# An antibody Fv against the helical face of a DUF1870 protein

A methionine sat in the middle of this site, offering its flexible, nonpolar side chain from a helix lined with leucines and charged residues. It belonged to the target, a DUF1870 domain-containing protein from Enterobacterales, and the binder was an antibody Fv. All structures and binding outcomes here were computed, not measured.

Target sequence: MNNFELKQLRKLLFLSPSEAAEEIGNVETRTWQRWEKGERAIPLDVISKIQMLALTRQERLSVEPDSNDYNYQYIELFDDFINVSGVKSIVKWRLAQSVAAQLLLERESEAWRMEEIIQDEG

Starting Fv: VH: QVQLVQSGAEVKKPGASVKVSCKASGYTLDTARINWVRQAPGQGLEWMGWIQAWPEFINYAQKVQGRVTMTADTSTSTAYMDLRSLRSDDTAVYYCARSVVVNSVYAMDVWGQGTTVTVSS VL: DIVMTQTPLSLSVTPGQPASISCKSSQSLRNRYGNTYLYWYLQKPGQPPQLLIYKVETRFSGVPDRFSGSGSGTDFTLKISRVEAEDVGIYYCMQTFGKPYTFGQGTKVEIK

Structure prediction before any mutation:
């Protein structure tokens, strides 16, 4: 994995550089940005974690719309994600957003189209 | 070197539970999945599920769902599989297997030595 | 469940001769991005399984080049160009396209 691939995978996962630095790298934002610029080698554990997230995203895109595992609601605010899901994870929140955005473009899922009716019931 | 070391053999009665441990060394649990695969005597391999310690996700085979709990303790680098309400047809060798991302797929690259669980009256 | 069917179930080979194992899946193992989730494992006597091949044809690190995989869609083949004594054991194909992950019945390879 090179610096360009690291940057594009981070963006695909909807993570900001600061979120990726904290959640994946356990480093300061500047260190993460140096990895993306190619100024330092990317640690092997960081490569493993971002690859694992990218494949987790791919698996969630393959879930049938009417299965128990179908979970692709786009929730704009992290606090709302916590209230709906009971999960306090930036990575899971961004993963859910990234999946939901992709399904809108690829599948025109009915659950996505119905979002307009109910999104703010909290 | 990456290694998975499992707990020792167990003999159980029907209706009991078994908890098999899988201690990992040479890598950190948050960089891979742990799969559990069993093999009944003279039979083929049967996947039971996987656990991902980070971000936390678990996937159980439907055949064992409701009877199995998989956990991971990253501080001790140990994964566990707890199988409840044991039946004679649960008699098998139970393997843990690490799966890592290689070329855009998960592959089970390192396996534990296996744990024999015998369920008899 | 995706059914994985291996043929033959048993194979007796003269040392130095080739061997070929077929695996058929009940549905395509290729996802919408073009990845095919087909694997080959070897279980030597008294040992856990070991990975030989992933993604149909890619040898795992340290696997000798006498092992090769091929196929597409639902039909896959493992070939051993020259069988050696250390190749004895049970060979399994396996898929991770669908859940549960499933293995073929196994093909026992013996030396004559």

Numbering is sequential along each chain, with no antibody scheme, and binder residues are marked heavy or light. Each variant was made from the best design so far, the parent sequence.

## The tip of CDR-H2

In the starting model, heavy Trp54 lay against target Ile24, Lys49, Met52, Leu53 and Val91, and heavy Pro55 against target Leu53, Val91 and Lys92.

Think of the first variant, heavy W54F with heavy P55G, as neutral for predicted binding. The smaller ring kept the tryptophan's partners except target Val91, while the glycine only grazed target Lys92. Heavy Phe57 picked up target Leu53 and Val91, perhaps making up for the missing proline. The parent sequence stayed.

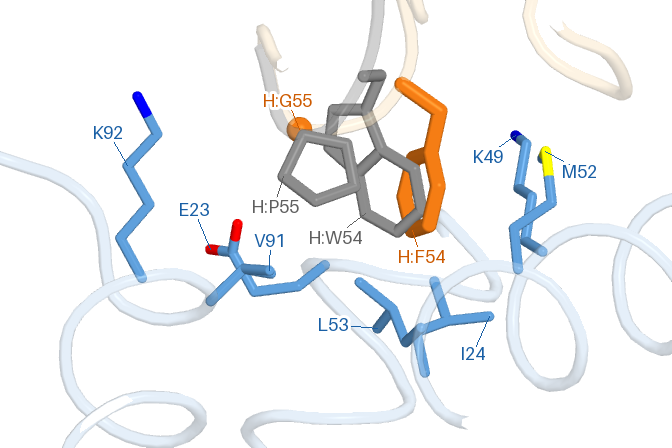
Heavy W54F and P55G near target Ile24, Leu53 and Lys92, with old side chains gray, new ones orange and target residues blue. The close-ups each come from a single predicted structure, whose polar contacts are dashed; only those that persist from model to model count as bonds in the text.

Carrying heavy W54V and P55V, the binder formed a predicted interaction far weaker than the parent's. The model could not place this variant reliably, so there were no new contacts to read. Adjacent β-branched residues may have strained the loop or covered the nonpolar patch poorly. Neither was kept.

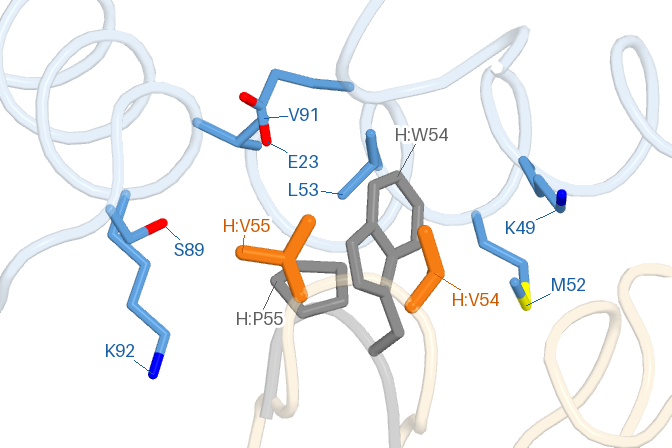
Heavy W54V and P55V with target Lys49, Met52, Leu53 and Val91.

With heavy T31P, heavy W54Q and light Y33L, the binder was predicted to hold the target far less firmly. In the parent, heavy Thr31 had rested on target Asp45, Ser48 and Lys49, and light Tyr33 on target Gln58. Three loops changed at once and no trustworthy pose emerged, so the variant was dropped with no single change to blame.

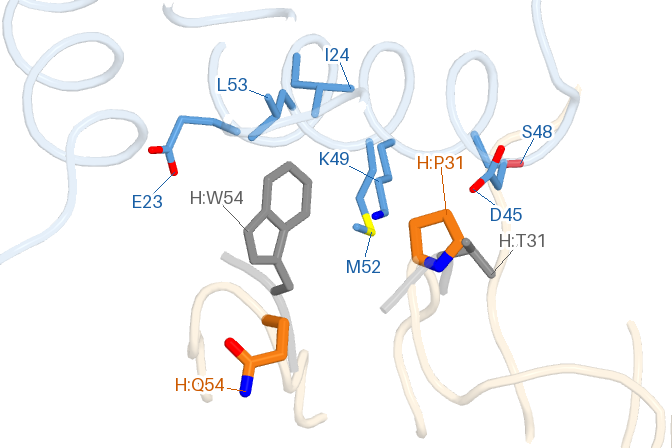
Heavy W54Q and T31P laid onto the earlier design's pose, near target Asp45, Ser48, Lys49 and Met52.

## CDR-H3 and its flanking loops

With heavy Y106D, light N31R and light R32L, computed binding came out stronger than for the parent sequence. Heavy Tyr106 had packed against target Met52 and Leu55 and hydrogen-bonded to the methionine's backbone; the aspartate kept only the leucine. Light Leu32 gave up the arginine's bonds to target Glu106 and the backbone of target Leu61, and light Arg31 merely brushed target Gln58 and Ser62.

Those local contacts did not explain the gain. Elsewhere, though, heavy Gln52 found a hydrogen bond to target Thr56 and light Lys99 a salt bridge to target Glu59, suggesting that the Fv had settled differently. All three changes were carried forward.

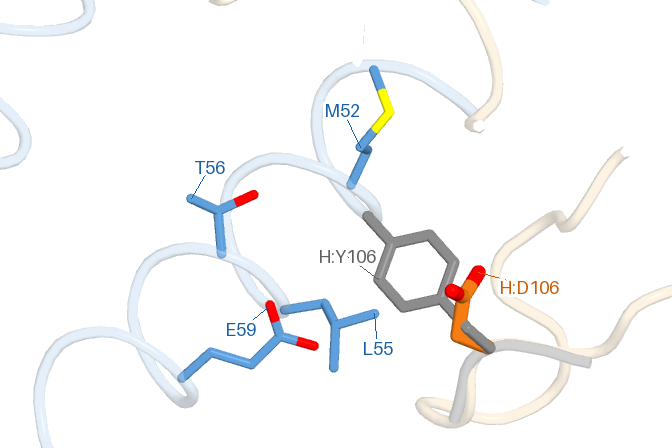
Heavy Y106D beside target Met52, Leu55, Thr56 and Glu59.

Heavy W54F and D106F together boosted predicted affinity, giving a new parent sequence. Heavy Phe106 reached target Met52 as well as Leu55, and a nonpolar ring plausibly suited that pair better than a carboxylate, which is costly to strip of water. Heavy Phe54 kept target Ile24, Lys49 and Val91, and traded target Leu53 for Glu23. Neither change was tested alone.

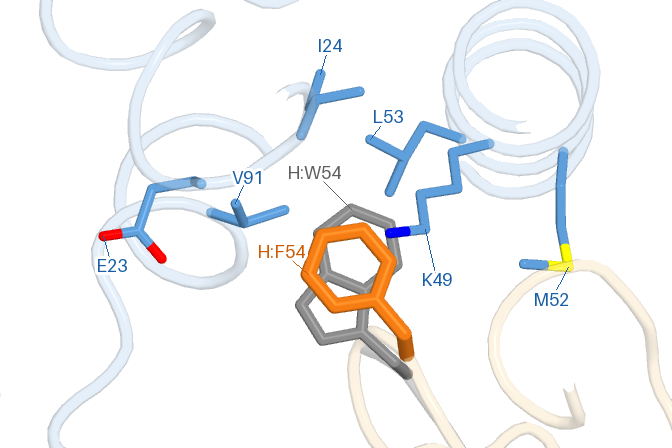
Heavy W54F among target Glu23, Ile24, Lys49 and Val91.

## The CDR-H2 aromatics and CDR-L1

The variant with heavy F54N and light L32R was classed as affinity-neutral in the prediction. The asparagine lost the ring's packing, and the restored arginine found no lasting partner. Heavy Phe57 gained target Leu53 and light Lys99 paired with target Asp69, which may have compensated. A ring at heavy 54 was apparently dispensable here, but the parent sequence stood.

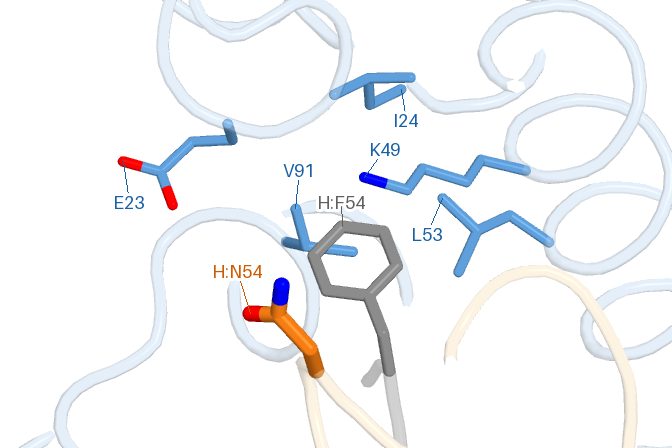
Heavy F54N near target Glu23, Ile24, Lys49 and Leu53.

Think of heavy F57I with light Y37G as leaving modelled binding about where it was. Heavy Phe57 had lain across target Thr56, Arg60, Lys92 and Leu95, a surface the isoleucine hardly reached, and light Gly37 lost the tyrosine's hydrogen bond to target Gln58. Heavy Phe54 gained target Leu53, and light Lys99 again paired with target Asp69, possibly offsetting those losses. Neither change was kept.

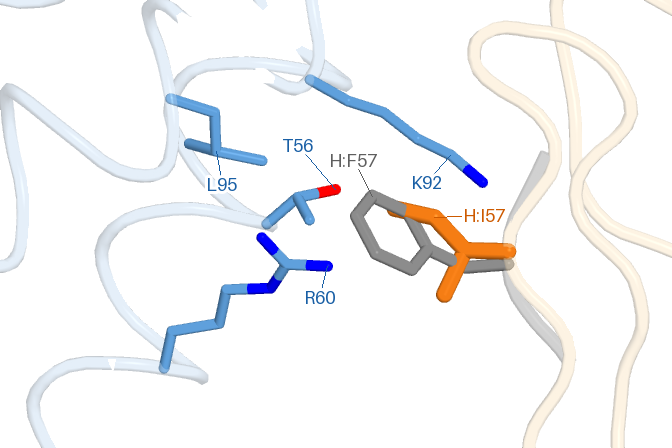
Heavy F57I facing target Thr56, Arg60, Lys92 and Leu95.

## Along the target's central helix

Carrying heavy Q52L and V105T, the binder made a far weaker predicted interaction than the parent did. The leucine still packed against target Met52 but could not hydrogen-bond to target Thr56, while heavy 105 skimmed target Leu55 as before. Farther off, heavy Phe54 lost target Glu23 and Ile24, and heavy Asp30 stopped packing against target Lys49. Other contacts formed, so the size of the drop was not well explained. The variant was discarded.

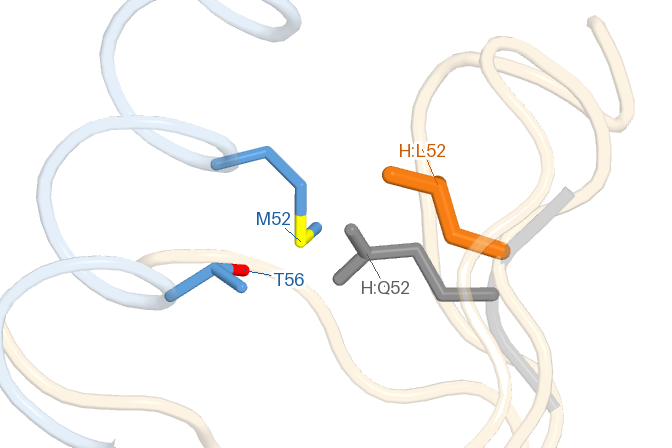
Heavy Q52L next to target Met52 and Thr56.

With heavy F54D, light R31N and light Y33F, the modelled binder held the target less firmly, and the parent remained. The aspartate exchanged the ring's broad packing for a salt bridge to target Lys49, while heavy Asp30 and Thr31 stopped packing against that lysine. Light Asn31 stayed marginal, and light Phe33 gained contact with target Gln58. The salt bridge may not have repaid the cost of placing a charge beside a largely nonpolar patch.

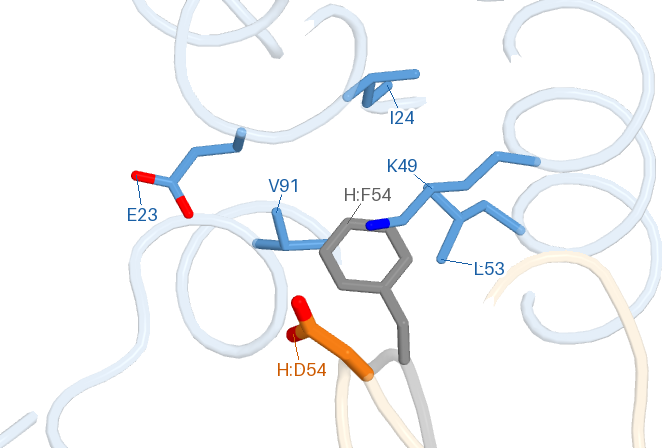
Heavy F54D with target Glu23, Ile24, Lys49 and Val91.

With heavy R33T, Q52M and V105W, predicted binding came out far weaker than for the parent sequence, and no dependable pose was found. Heavy Arg33 had formed a salt bridge with target Glu59 and, like heavy Gln52, a hydrogen bond to target Thr56. Losing that polar network could have been responsible, as could forcing a tryptophan in beside target Leu55. The variant went no further.

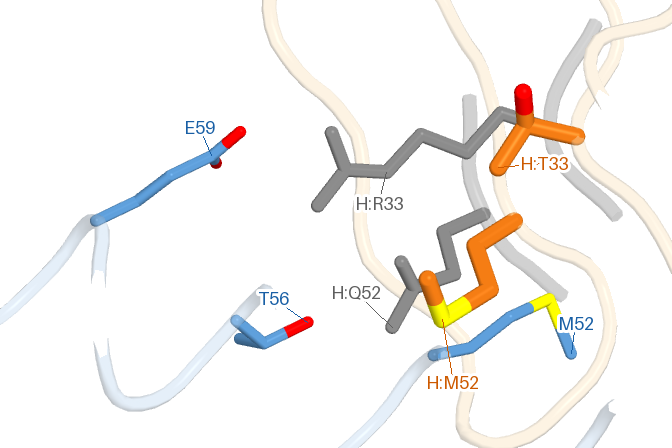
Heavy Q52M and R33T with target Met52, Thr56 and Glu59.

## Heavy Phe57 and the CDR-H3 loop

Heavy F57S and S104R severely compromised predicted affinity and were not kept. The serine retained only a glancing contact with target Arg60, and heavy Arg33 lost its hydrogen bond to target Thr56. Heavy 104, formerly just within reach of target Leu55, now formed a salt bridge with target Glu5. Since the variant with isoleucine at heavy 57 had tolerated losing much of the same packing, serine's polarity or the new arginine may have mattered more.

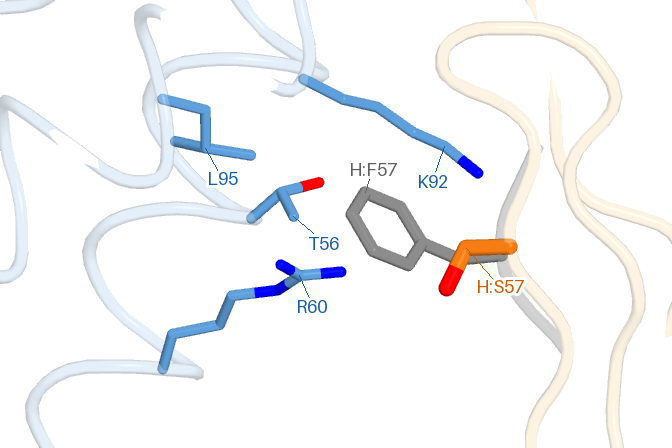
Heavy F57S opposite target Thr56, Arg60, Lys92 and Leu95.

The prediction classed heavy F57Y with V101L as strongly affinity-reducing. The tyrosine kept the phenylalanine's partners, while the leucine held target Gln51 and Leu55 but lost Met52. Heavy Arg33 again let go of target Thr56. These shifts seemed small for such a loss; a poorly accommodated hydroxyl or a bulkier side chain against the helix might have contributed. The parent sequence was retained.

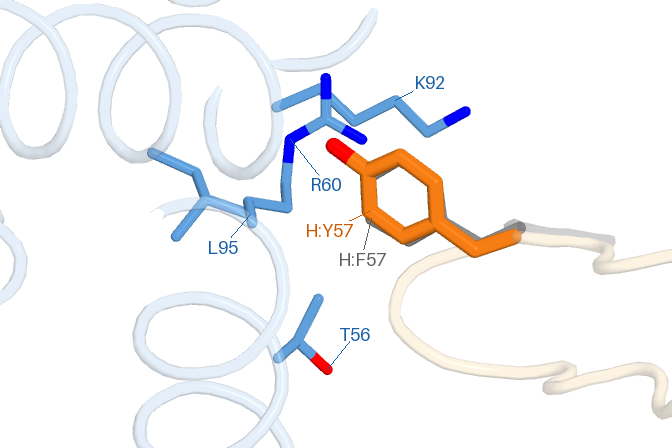
Heavy F57Y against target Thr56, Arg60, Lys92 and Leu95.

## CDR-H1 and CDR-H2 around target Met52

Think of heavy A32G with F54W as a neutral pair for expected binding. The tryptophan covered target Met52 and Leu53 in place of Glu23 and Val91, and heavy 32 stayed at the fringe of target Met52. The bond from heavy Arg33 to target Thr56 vanished here too, so its loss alone probably did not explain the preceding drops. Neither change was adopted.

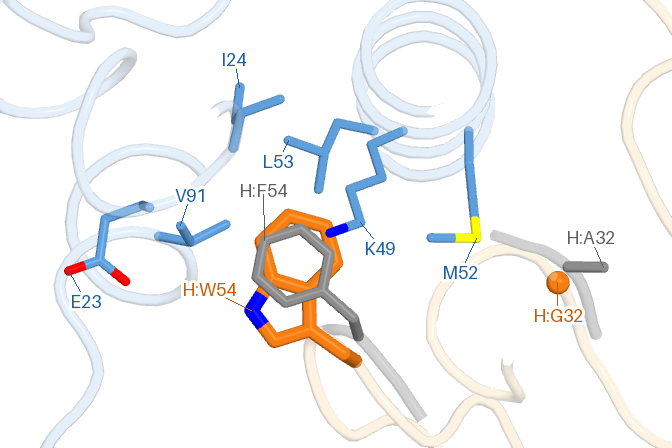
Heavy F54W and A32G near target Ile24, Lys49, Met52 and Leu53.

Carrying heavy Q52M and P55G, the binder formed a stronger predicted interaction than the parent, and both changes were kept. Heavy Met52 packed against the target's own Met52, giving up the glutamine's hydrogen bond to target Thr56. Heavy Gly55 exchanged the proline's packing for a backbone hydrogen bond to target Ser89. Heavy Phe54 gained target Met52 and Leu53, and heavy Glu56 reached target Val87, although heavy Thr31 lost target Ser48 and Lys49. Glycine's freedom may have let the loop reseat, but each change had appeared earlier, in other company, without a gain, so the credit belonged to the pair.

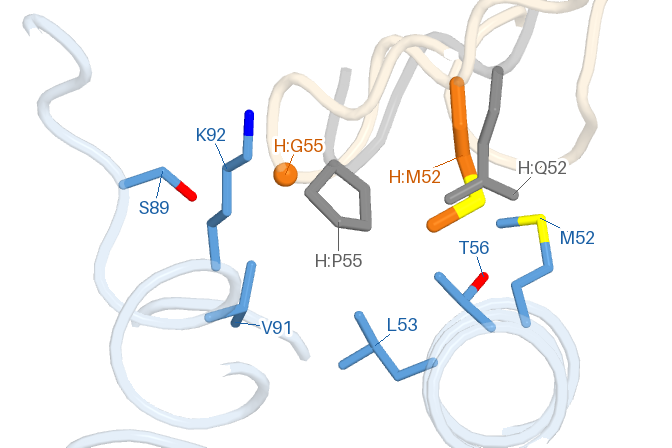
Heavy P55G and Q52M with target Met52, Leu53, Thr56 and Ser89.

## The whole interface

That variant was the best overall, predicted to bind far better than the start. It carried heavy Q52M, W54F, P55G and Y106F, with light N31R and R32L.

Final Fv: VH: QVQLVQSGAEVKKPGASVKVSCKASGYTLDTARINWVRQAPGQGLEWMGWIMAFGEFINYAQKVQGRVTMTADTSTSTAYMDLRSLRSDDTAVYYCARSVVVNSVFAMDVWGQGTTVTVSS VL: DIVMTQTPLSLSVTPGQPASISCKSSQSLRRLYGNTYLYWYLQKPGQPPQLLIYKVETRFSGVPDRFSGSGSGTDFTLKISRVEAEDVGIYYCMQTFGKPYTFGQGTKVEIK

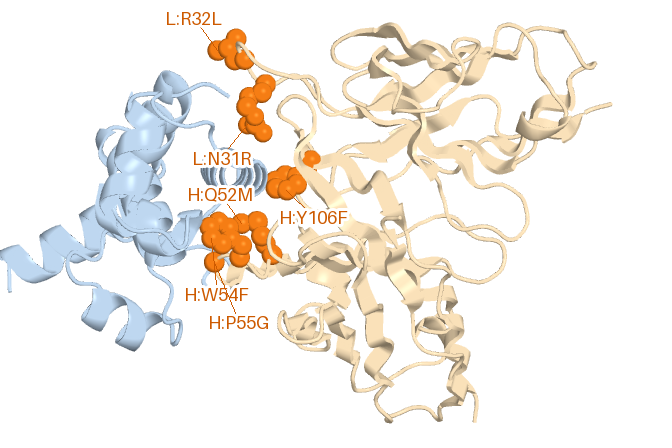
The final complex, with the target pale blue, the binder pale orange and side chains that differ from the start as orange spheres.

The predictions favored a nonpolar cover over target Met52, Leu53 and Leu55, supplied by heavy Met52, Phe54, Val101 and Phe106, with heavy Phe57 extending it to target Val91 and Leu95. Beside it, heavy Gly55 and Glu56 made backbone hydrogen bonds to target Ser89 and Lys92.

Around that core they favored complementary charges: heavy Asp30 for target Lys49, heavy Arg33 for target Glu59, and light Lys99 for target Asp69. Light Arg31, Tyr37 and Tyr101 added hydrogen bonds to target Ser62, Gln58 and Glu59, respectively.

What to avoid was less certain, because changes always came in groups. Heavy 54 accepted phenylalanine, tryptophan and even asparagine, whereas variants with valine, glutamine or aspartate fared worse. The predictions also disfavored variants with serine or tyrosine at heavy 57, leucine at heavy 52 or 101, or a replacement for heavy Arg33 or Val105. On balance, they favored closely fitted nonpolar side chains over the target's methionine, with charges kept to the rim.